# A helical minibinder against a Chlamydomonadales SAM domain-containing protein

The starting design is an 85-residue minibinder that lays two helices across a SAM domain-containing protein from Chlamydomonadales.

Target sequence: MNVDRAQPHEKLIAALDEYGADLTLFEVADVDTLWRGGYRSVRGLQTATRQGLTAAGLPPGIVDHILALQAVQLF

Starting binder: SERRRRLYRRILILYKRLRRAVRQLQAGNRAGRPPPSAEQRRALREAARYLRRLQDRFHALNPEYEEERRAAEELYRELDEALSA

Predicted complex (target, then binder):
Amino acid sequence: MNVDRAQPHEKLIAALDEYGADLTLFEVADVDTLWRGGYRSVRGLQTATRQGLTAAGLPPGIVDHILALQAVQLF
Amino acid sequence: SERRRRLYRRILILYKRLRRAVRQLQAGNRAGRPPPSAEQRRALREAARYLRRLQDRFHALNPEYEEERRAAEELYRELDEALSA
């Protein structure tokens, strides 16, 4: 396990938790996909689009989940 | 017990946020504002499913918290009505 990769994933995992996400839905690969796609902060998640998340390679269920949390925060 | 507290806190936060969204939808409907987009409606229904999933998880372990479950069920009804208006 690469120590440098573990540090960025820990920050993103904390951001997902702060965002209100159900962490039990996320595989390690999903977190890595978010990171590589540039989705590395709460702000990045709040401004994400379906097209962008899908193009990054996230499964549809993960995309739906992120956008659901985005929607309740915008109202 | 720590896991239980985190789950309960998550439920409360999500409930409050969804309730705020429903109240704003209801107010907008009364004011004649444009309805939310199809994408926003899909996202809000998915948020309600997430809340229900969290509550099912919590109530399986803590059946004494029925009042909060009942309040959320009423909120789901209100959301459906607001999105159908």

On binder helix 1, R10 pairs with target D17 and hydrogen-bonds to the adjoining loop, R17 lies against target V72 and Q73, and R20, A21, Q24 and L25 gather around target F75. On helix 2, E39 and R42 pair with target R50 and D64, respectively, while L44, E46 and A47 follow the target helix bearing A68. Binder Y50, R53 and R57 converge on target D22.

All structures and effects on binding here are computed estimates, not measurements.

## A43->G + Y50->T

With A43->G + Y50->T, computed binding goes down. Y50 hydrogen-bonds to the backbone of target G20 and D22 and rests against target H65 and L69, whereas threonine only grazes H65. Position 43 makes little contact either way, so the missing tyrosine is the likelier cause, though it is not tested alone.

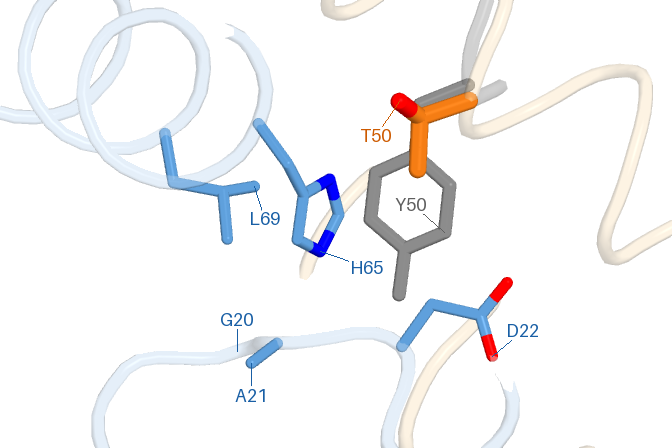
Y50->T beside target G20, D22, H65 and L69, with the old side chain gray, the new one orange and target residues blue. These views use one predicted model apiece and draw its polar contacts as dashes; the description keeps to bonds found in a majority of the models.

## R10->P

R10->P is predicted to bind worse. The salt bridge to target D17 and the backbone hydrogen bonds to target D17, G20 and A21 disappear, and the binder shifts, leaving proline against target D22. Proline cannot donate those bonds and may also distort helix 1.

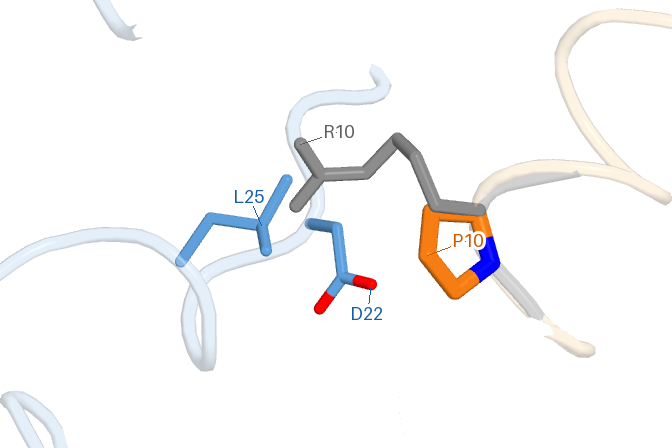
R10->P near target D22 and L25, with the old binder laid onto the new pose.

## R10->N + A21->Y

R10->N + A21->Y is far inferior by the score. The mutant cannot be placed reliably, so its contacts are unknown. Asparagine lacks arginine's charge and reach toward target D17, and tyrosine may crowd target F75; either could be responsible.

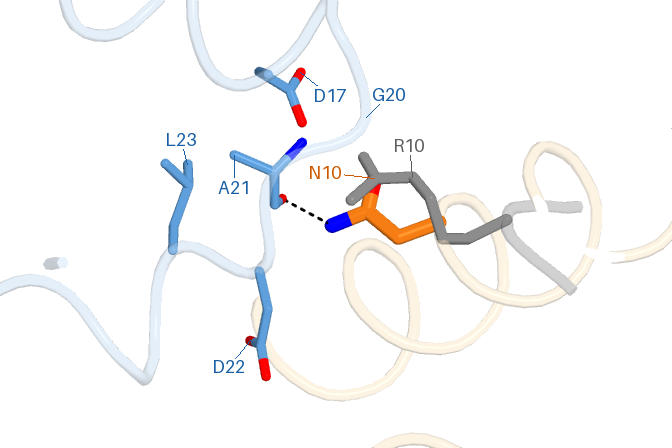
R10->N with target D17, G20, A21 and D22.

## R10->V + A47->Y

Computed binding drops sharply for R10->V + A47->Y, and no dependable pose emerges. Valine has no polar group to offer target D17 or the loop. Binder A47 sits against target A68, where a tyrosine ring plausibly has too little room.

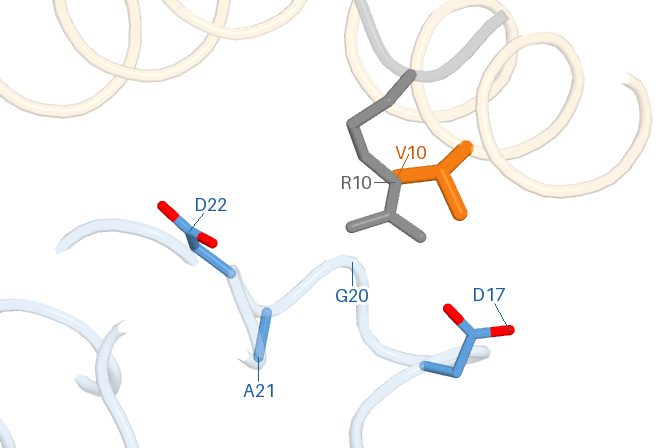
R10->V with target D17, G20, A21 and D22.

## A21->L + R42->E

A21->L + R42->E is predicted to be severely damaging. Leucine keeps target F75 and reaches target V72, but binder R20 and Q24 stop packing against F75. Glutamate forfeits the salt bridge to target D64 and may be repelled by it. The two effects cannot be separated here.

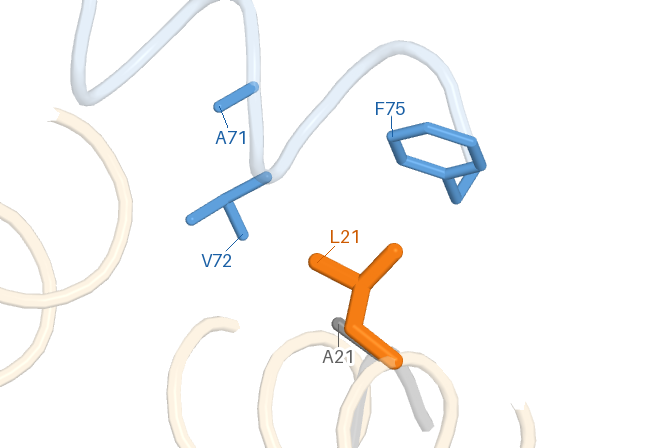
A21->L beside target A71, V72 and F75.

## Q24->R

Q24->R is predicted to bind better and becomes the parent sequence, on which the next mutant is built. Like glutamine, arginine lies against target F75, but it also hydrogen-bonds to that residue's backbone. A long, positive donor probably suits the end of the target chain. The gain comes even though binder R10 loses some backbone bonds and R20 its packing against F75.

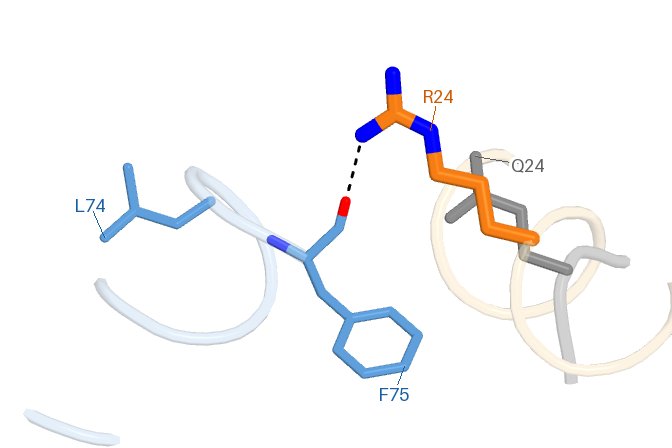
Q24->R beside target L74 and F75.

## R10->A + R17->E

R10->A + R17->E sends computed binding far down, with no trustworthy placement. In the parent sequence, R17 hydrogen-bonds to the backbone of target E18 and Y19, while R10 holds target D17. Removing both cations and adding an acid presumably suits this acidic stretch poorly.

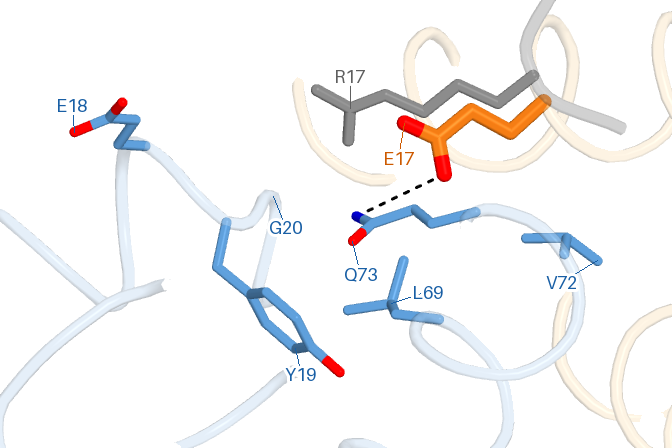
R17->E with target E18, Y19, V72 and Q73.

## E46->S + Y50->A

The E46->S + Y50->A mutant is inferior by the score. It docks differently: position 46 leaves target D64 and A68 to hydrogen-bond with the backbone of target G20, A21 and D22, while alanine only brushes target D17 and G20. This suggests that the tyrosine helps set the register of helix 2.

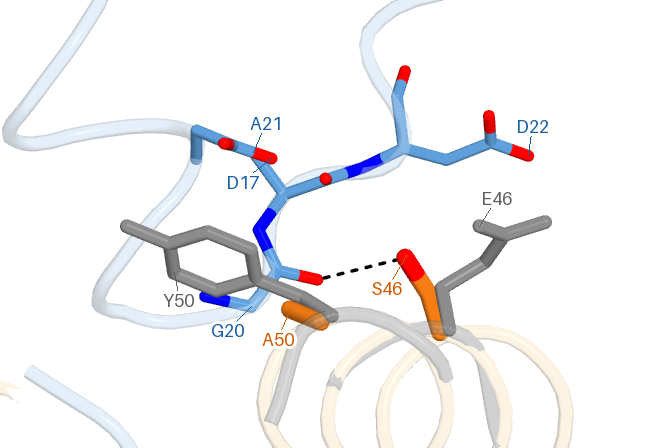
E46->S + Y50->A near target D17, G20, A21 and D22, with the old binder laid onto the new pose.

## R10->M + A21->R

R10->M + A21->R is predicted to bind much worse, and its pose is too uncertain to read. Methionine is long but cannot form the salt bridge to target D17. Arginine at 21 brings bulk and charge to where a methyl group met target F75.

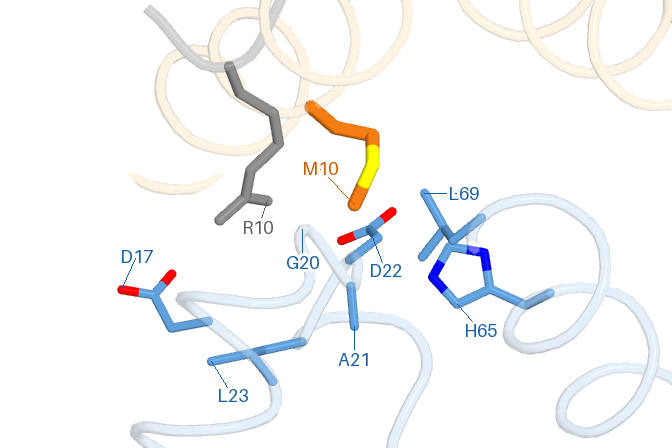
R10->M with target D17, G20, A21 and D22.

## R17->A

Computed binding goes down with R17->A. Alanine still touches target V72, and binder A47 now does too, but the hydrogen bonds to the backbone of target E18 and Y19 are gone. Arginine's polar tip apparently supplies something that packing does not replace.

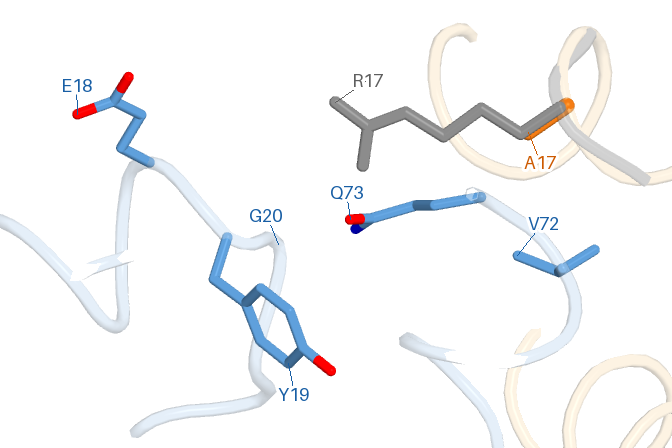
R17->A beside target E18, Y19 and V72.

## R17->A + R42->S

R17->A + R42->S is far inferior to the parent sequence by the score. Alanine scarcely reaches target V72, and serine gives up both the salt bridge to target D64 and the packing against target R50. Because the fall exceeds that for R17->A alone, R42 seems useful here despite the like charge of target R50 nearby.

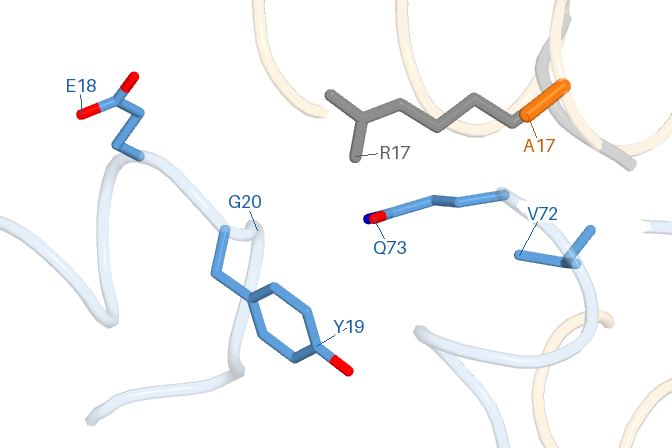
R17->A with target E18, Y19, V72 and Q73.

## L25->I + A43->L

L25->I + A43->L is predicted to be advantageous, and both substitutions join the parent sequence. Isoleucine preserves the contact with target F75. Leucine settles against target L67, A68 and A71, which alanine only skimmed, and binder L44 gains contact with target V72. Covering this hydrophobic patch is the likely benefit, although neither substitution is tested alone.

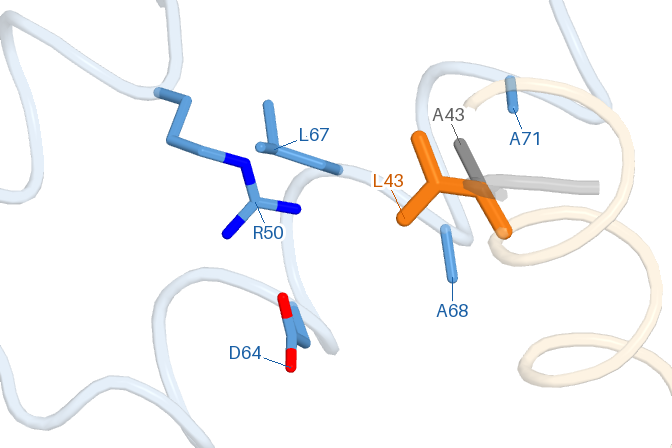
A43->L beside target L67, A68 and A71.

## E39->S

E39->S lowers computed binding steeply. Glutamate forms a salt bridge with target R50, whereas the short, neutral serine finds no stable partner. As the only substitution, it argues that this charge pair is an important anchor.

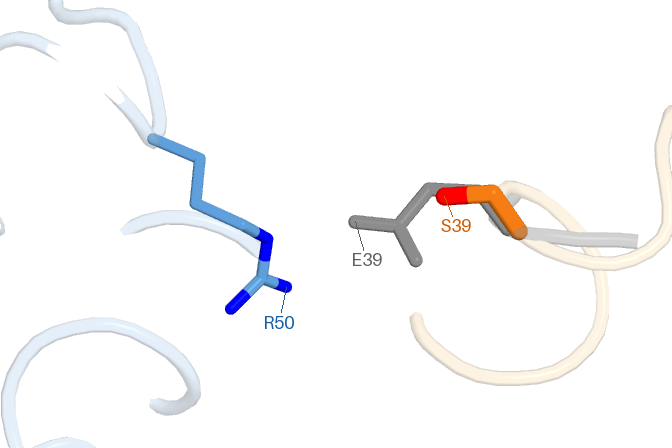
E39->S beside target R50.

## I13->T + Q40->K

I13->T + Q40->K is predicted to be tolerated, scoring about the same, and is not carried forward. Position 13 has no lasting target contact in either form, and lysine leans on target F75 as glutamine did. A new hydrogen bond from binder R57 to target T24 may offset packing lost by binder P36, L44 and A47.

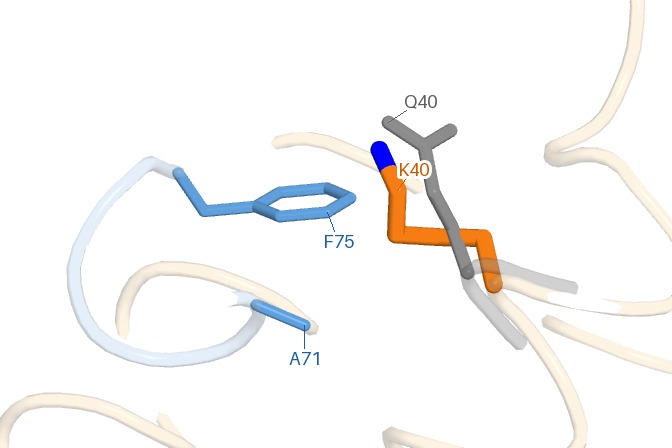
Q40->K beside target A71 and F75.

## R4->E + F58->I

R4->E + F58->I is superior by the score and enters the parent sequence. Neither position makes a persistent target contact, before or after. Elsewhere, binder R57 gains a hydrogen bond to target T24, and binder A47 loses its contact with target A68. The contacts do not really explain the gain, which may be indirect.

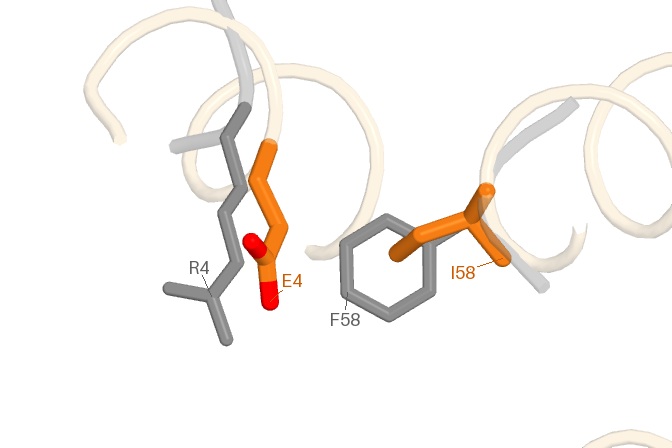
R4->E + F58->I, with no target residue close enough to be drawn.

## L43->M + E46->P

L43->M + E46->P is predicted to be highly damaging, and the binder has no reliable pose. E46 hardly meets target A68 in the parent sequence, so little direct contact is at stake there, but proline probably disrupts helix 2. Methionine may also fit target L67, A68 and A71 less well than leucine.

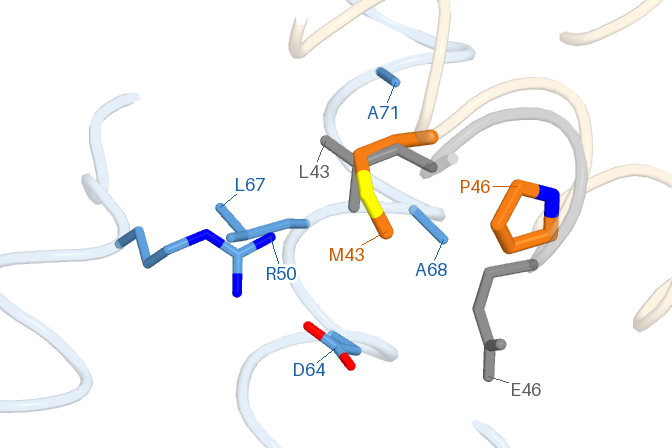
L43->M + E46->P with target D64, L67, A68 and A71.

## The final design and what the target wants

The best design carries R4->E + Q24->R + L25->I + A43->L + F58->I. It is predicted to bind far better than the start, with a confidently modelled interface.

Final binder: SERERRLYRRILILYKRLRRAVRRIQAGNRAGRPPPSAEQRRLLREAARYLRRLQDRIHALNPEYEEERRAAEELYRELDEALSA

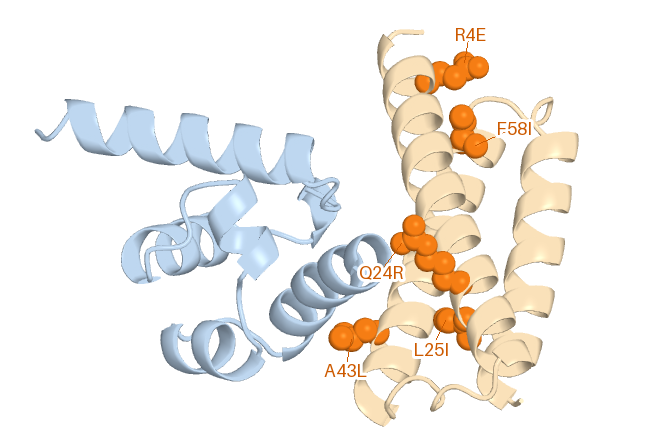
The whole final complex, with the target pale blue, the binder pale orange and side chains that differ from the start as orange spheres.

The predictions favor a hydrophobic contact strip held by polar anchors. Facing the target's acidic D17 to D22 stretch, they favor arginines at binder 10 and 17 and tyrosine at 50, with binder R53 and R57, never varied, pairing with target D22. Across the site, they favor glutamate at binder 39 opposite target R50. Arginine at binder 42 also appears worth keeping, although its salt bridge is absent from the final model.

Target L67, A68 and A71 appear to suit leucine at binder 43. Target F75 is surrounded by nonpolar binder A21, I25, P36 and L44, with arginine at 24 favored for reaching its backbone.

The predictions argue against shortening or neutralizing the anchors, and every mutant lacking binder R10 scores worse. Proline within either helix and larger residues at binder 21 or 47 also look unfavorable, though most of that evidence comes from paired substitutions.